The target is a bacterial inorganic diphosphatase.

Target sequence: MKKNKKDSVDVVIETPKDCRNKYAWDEKEKVFRLKKILPLGSVFPFDFGFVPGTKGGDGDPLDVLVIMDEPAFPGCVLECRIVGVLKARQTERDKKTETNDRLIGVSVLSELYSDIEDINALSENILRQIEQFFVSYNQLAGKKFEPQGWAGAEEARKLIATART

Starting binder: RDEEIREVVATYQRQKRLQERIFIRAYARIDRMDRLLDRLARSSRDRAASEAAIRQRREFAANEEEDLQARLERKFRRRLREVLAR

This is the structural model for those sequences.
């Protein structure tokens, strides 16, 4: 059973926790590029990156928020246990609506968090605040992000398996 | 036995110190953002939005700290009970 033999994946971090600068991987030029600067006071709530070797519904690799003791840096690869997923749909400026789920992971090396195996170990307040971040973040870009609920680690790992390229 | 108890206590103490250091730094970053806002001359609308964002960031940090502290304490109590029951 795949889930019983390996339950961690590599995540390439793009934007660190508490950072106003949104960095993203530029596949064409093979560099991290500053894409935008959030309004003063707005920051990413956790390290944000992607699972290499995956392709989601929008054609990009699957996005992951990673819980960790200290912020990473752009390009840092973290070995993570995927503990859940925020199911969501996003309507772009051109009015197309697509699935835009957000995985939640924890670093397997974390002193404080590595024992978390499923998002049910996180408080409702934290989960709600993650939702609110993405709604507000996308709204500032003229996009509508619509949370559809949370699913646990097993469903999240299935999403990764189906998205492998 | 007594060594197991010491290890459980030491682990908890180490995790608490790490938590404290992490959040002291997080609050310092939030305070720096707050001071930066005071120095920037901006429209009252932009300022109000930034003040709200800073307040939300502070609330998130406080909730994150409280959640982690509760989880560490529950884990500590559970592990200590297991060792003492042997």

Every structure and binding outcome here is a computed estimate, presumably reasonable but not measured.

## Design 1

Q: Assuming the N63R, E64L binder were built, would it beat the incumbent, the starting sequence, at binding the target?

A: Probably not; it is predicted to fall short. Binder N63 hydrogen-bonds to target Q129, which arginine only grazes. Binder L64 rests against target F46 and I126 but gives up a salt bridge to target K17. Either lost polar contact could be responsible.

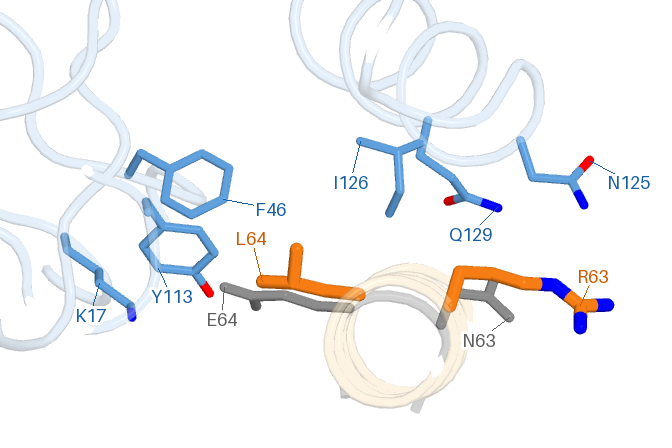
N63R and E64L near target K17, F46, I126 and Q129, with old side chains gray, new ones orange and target residues blue. The close-ups each come from a single predicted structure, whose polar contacts are dashed; some don't hold up in repeat predictions, and the text doesn't count them.

## Design 2

Q: How should the D67N, L68M variant rank against the incumbent in binding?

A: Below it, by prediction. Binder N67 still touches target S123 but lacks aspartate's hydrogen bond. Methionine covers target L112 and Y113 as leucine does, while binder L72 loses contact with target L112. The missing bond and thinner packing are both plausible causes.

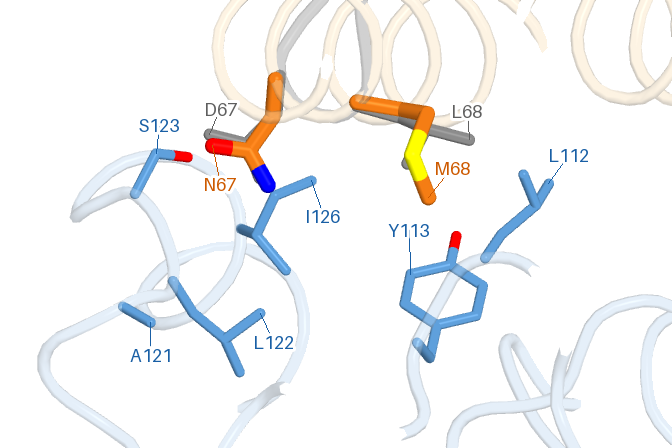
D67N and L68M beside target L112, Y113 and S123.

## Design 3

Q: Do I22N and L68F raise binding?

A: They don't; predicted binding is flat. On the binder's first helix, N22 trades packing against target D69 for a hydrogen bond to its backbone. On the second, phenylalanine keeps leucine's partners, target L112 and Y113. The exchanges seem roughly even.

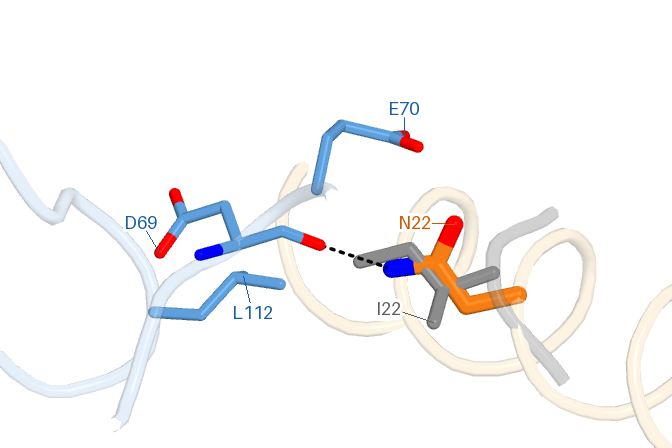
I22N beside target D69, E70 and L112.

## Design 4

Q: Would a binder with M33F and K75R outdo the incumbent?

A: Most likely, yes, according to the prediction, and it becomes the incumbent. Binder M33 lies only against target G41, whereas the broad phenylalanine ring also reaches target R20, L40 and V43. Binder R75 keeps lysine's salt bridge to target D115 and adds a hydrogen bond to the backbone of target L112. Either replacement could supply the gain.

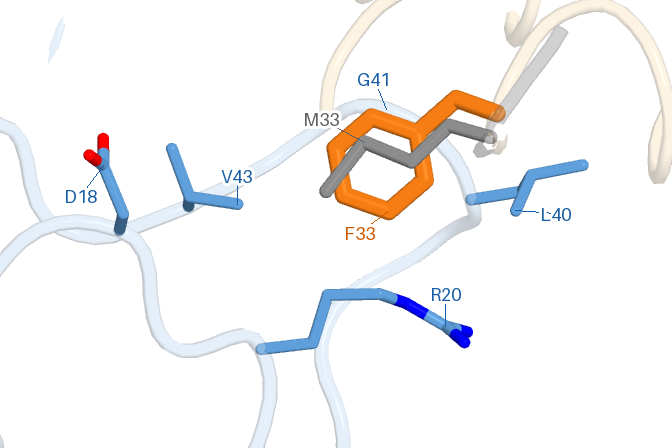
M33F among target R20, L40, G41 and V43.

## Design 5

Q: Where does the L37H, Q56H variant rank against the incumbent?

A: Below it in predicted binding. Binder L37 packs against target L40, which the more polar histidine hardly reaches; position 56 makes no lasting contact either way. Binder L36 also leaves target L40, and binder R57 loses its salt bridge to target D18. Disturbed packing around this loop may explain the drop.

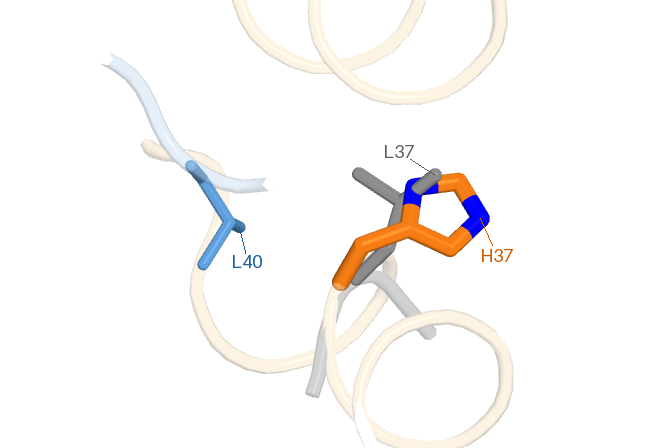
L37H beside target L40.

## Design 6

Q: Do Q15L and Q19G raise binding?

A: They do in the model, and both are carried forward. Binder L15 sits against target E111 and L112 as glutamine does, while position 19 only brushes target L112 before and after. A nonpolar side chain may suit that leucine better, though the contacts offer no clear explanation.

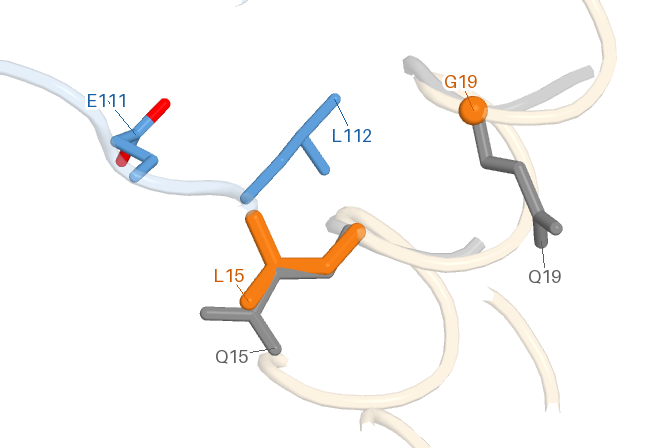
Q15L and Q19G beside target E111 and L112.

## Design 7

Q: If built, would the E59S, E64L variant beat the incumbent?

A: Probably not; they are predicted to be even. Binder S59 hydrogen-bonds to target Q129, which glutamate scarcely touches. Binder L64 keeps target F46 but loses target K17 and I126. The gain and losses may cancel, or each may matter little.

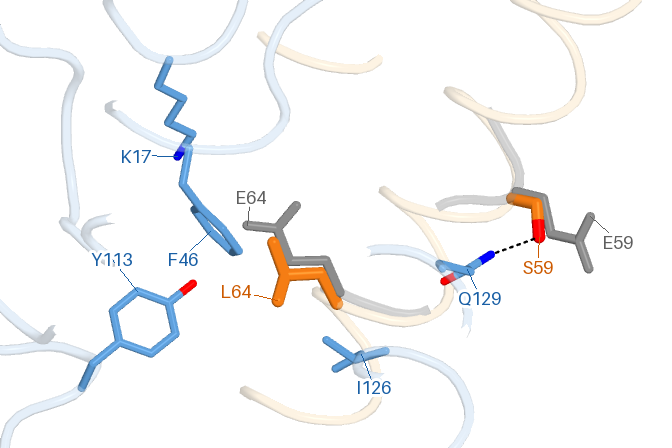
E59S and E64L near target K17, F46, I126 and Q129.

## Design 8

Q: How should the L15P, R29M variant be ranked?

A: Below the incumbent in computed binding. Binder P15 largely withdraws from target E111 and L112, and proline, lacking a backbone NH, tends to distort a helix. Binder M29 touches target D18 as arginine does, but without the complementary charge. Proline is the likelier culprit, though it is not tested alone.

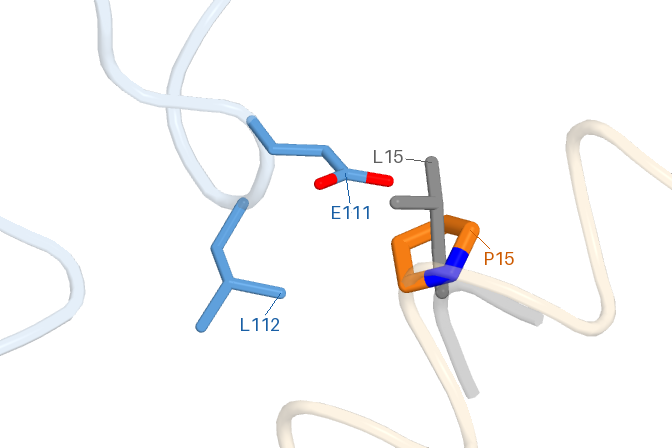
L15P beside target E111 and L112.

## Design 9

Q: Do D67E and R75V raise binding?

A: They don't; they lower it in the model. Binder E67 leaves target I126 but gains contact with target L122 and a further hydrogen bond to target S123. Binder V75 merely touches target D115, giving up arginine's salt bridge there and its hydrogen bonds to target S114 and the E111 backbone. That lost network probably outweighs any gain.

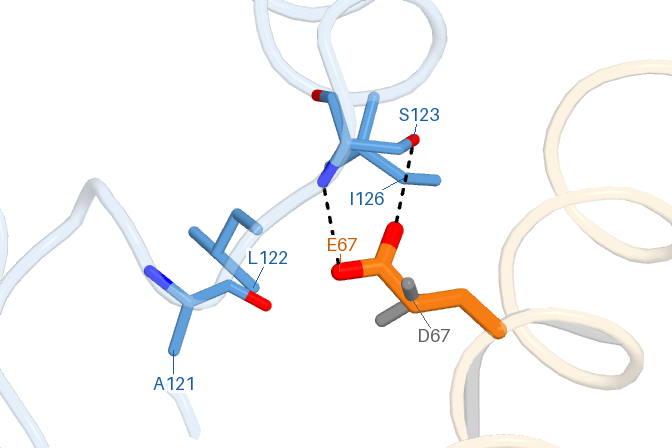
D67E near target L122, S123 and I126.

## Design 10

Q: Would a binder carrying L18K and L36E beat the incumbent?

A: Most likely, yes; it is predicted to bind better and takes over as incumbent. Binder K18 preserves leucine's packing against target L112 and adds salt bridges to target D69 and E111. Binder E36 still contacts target L40. Lysine's hydrocarbon stem and positive tip suit a leucine flanked by acids, which plausibly explains the pair's gain.

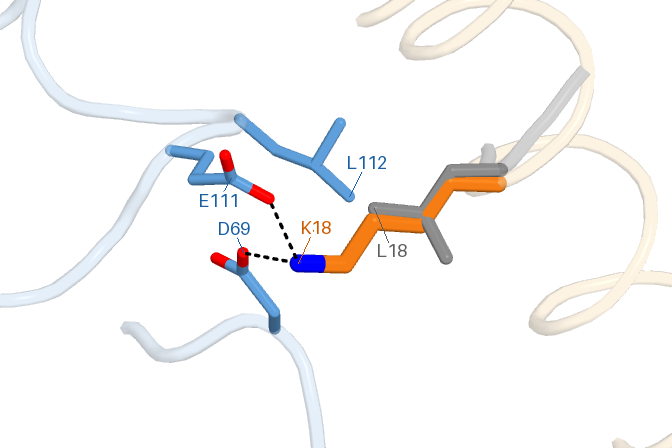
L18K among target D69, E111 and L112.

## Design 11

Q: Where does the R57M, R71L variant rank?

A: Level with the incumbent, by prediction. Binder M57 retains target V43, and binder L71 retains target Y113 and I116, but the salt bridges to target D18 and D115 disappear. These arginines may contribute mainly through their nonpolar stems, although new contacts elsewhere could compensate.

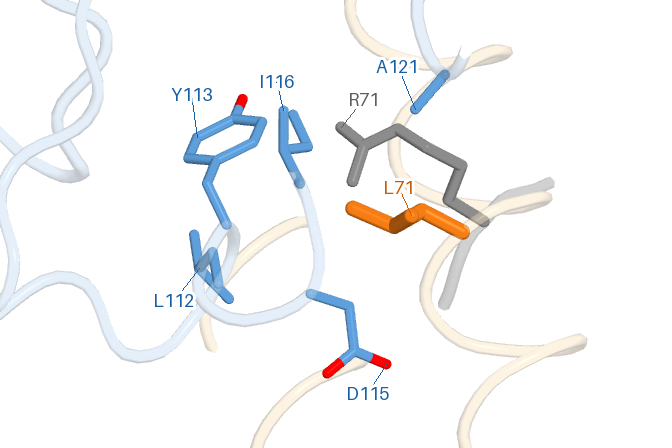
R71L near target Y113, D115 and I116.

## Design 12

Q: Do A26S and E64L raise binding?

A: They don't; modelled binding is unchanged. Binder A26 has no steady partner, and serine only skims target D18. Binder L64 again keeps target F46 while losing target K17 and I126, suggesting that the salt bridge is dispensable.

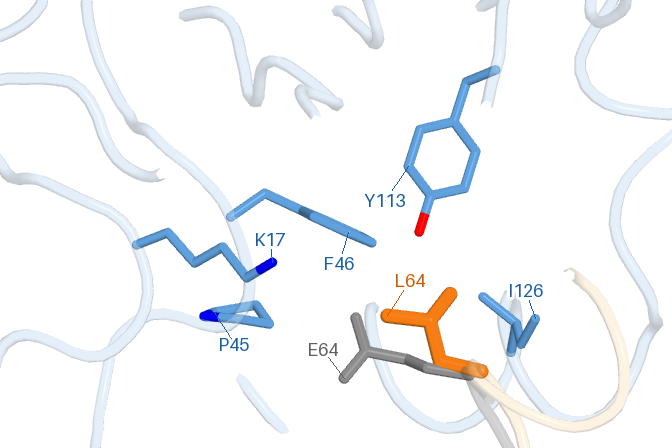
E64L near target K17, F46 and I126.

## Design 13

Q: Were the E64L, R71L variant built, would it beat the incumbent?

A: Probably not; the prediction is a tie. The binder's new leucines preserve packing against target F46, I126, Y113 and I116 while dropping the salt bridges to target K17 and D115. These repeated ties with E64L cast suspicion on N63R in design 1, although the background differs.

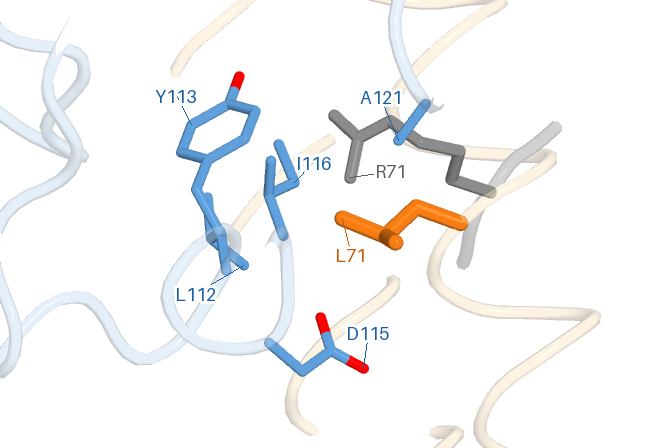
R71L beside target L112, Y113, D115 and I116.

## Design 14

Q: How should the E59S, A62Q variant rank?

A: Level with the incumbent in predicted binding. Binder S59 again turns a glancing contact with target Q129 into a hydrogen bond, while position 62 has no consistent partner before or after. The bond appears to add little, perhaps because water serves those groups equally well.

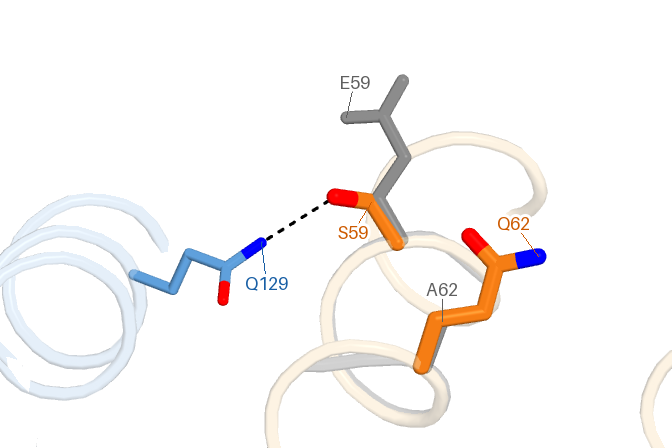
E59S and A62Q with target Q129.

## Design 15

Q: Do I22H and S50W raise binding?

A: They don't; predicted binding falls sharply. Binder H22 exchanges packing against target D69 and E70 for hydrogen bonds to target K17 and the D69 backbone. Binder W50 contacts target L40, as serine does. The contacts do not explain so large a fall. Since asparagine at 22 appears tolerated in design 3, the bulk of either new ring may be at fault.

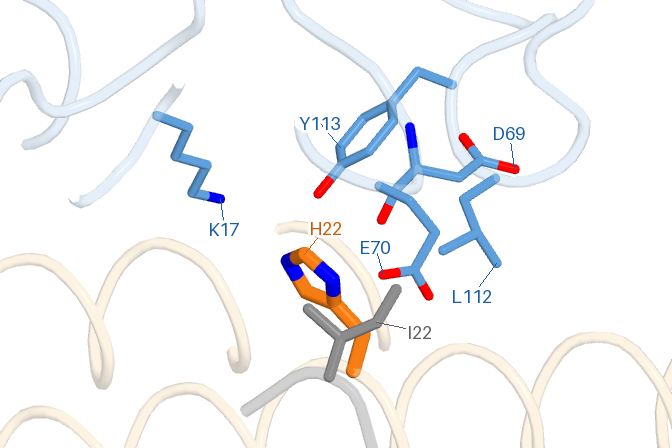
I22H near target K17, D69 and E70.

## Design 16

Q: Would a binder with F33V and D67Q outdo the incumbent?

A: Probably not; they are expected to be even. Binder V33 keeps target L40 but loses target R20, G41 and V43. Binder Q67 preserves the hydrogen bond to the target's S123 backbone while leaving target I126. The tie hints that design 4 owes more to K75R than to the ring, though neither is isolated.

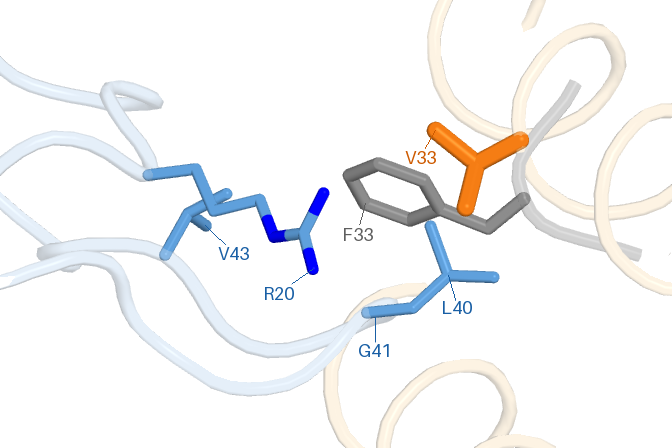
F33V near target R20, L40, G41 and V43.

## What the predictions favor

The best binder is design 10, predicted to bind far better than the start, with a confidently modelled interface. It carries Q15L, L18K, Q19G, M33F, L36E and K75R.

Final binder: RDEEIREVVATYQRLKRKGERIFIRAYARIDRFDRELDRLARSSRDRAASEAAIRQRREFAANEEEDLQARLERRFRRRLREVLAR

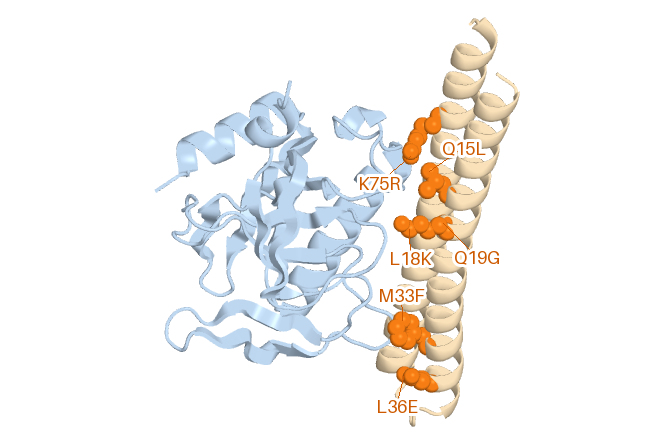
The final complex, with the target pale blue, the binder pale orange and side chains that differ from the start as orange spheres.

The predictions favor nonpolar packing bordered by well-placed positive charges, although paired replacements leave individual credit uncertain. Around target L112 and Y113, they favor leucines at binder positions 15 and 68, with K18 reaching target D69 and E111, and R75 bonding to target D115 and the neighboring loop. Binder R14 and R25, never varied, pair with target E111 and E70.

Target L40 appears to suit nonpolar side chains at binder 33 and 37. Binder F60, also never varied, covers target P45, F46, I126 and Q129. Beside it, the predictions favor keeping hydrogen bonds from binder 63 to target Q129 and from binder 67 to target S123. Binder positions 57, 64 and 71 seem to need packing more than charge.

The predictions discourage proline at binder 15, histidine at 37, arginine at 63, valine at 75 and, most strongly, the combination of histidine at 22 with tryptophan at 50.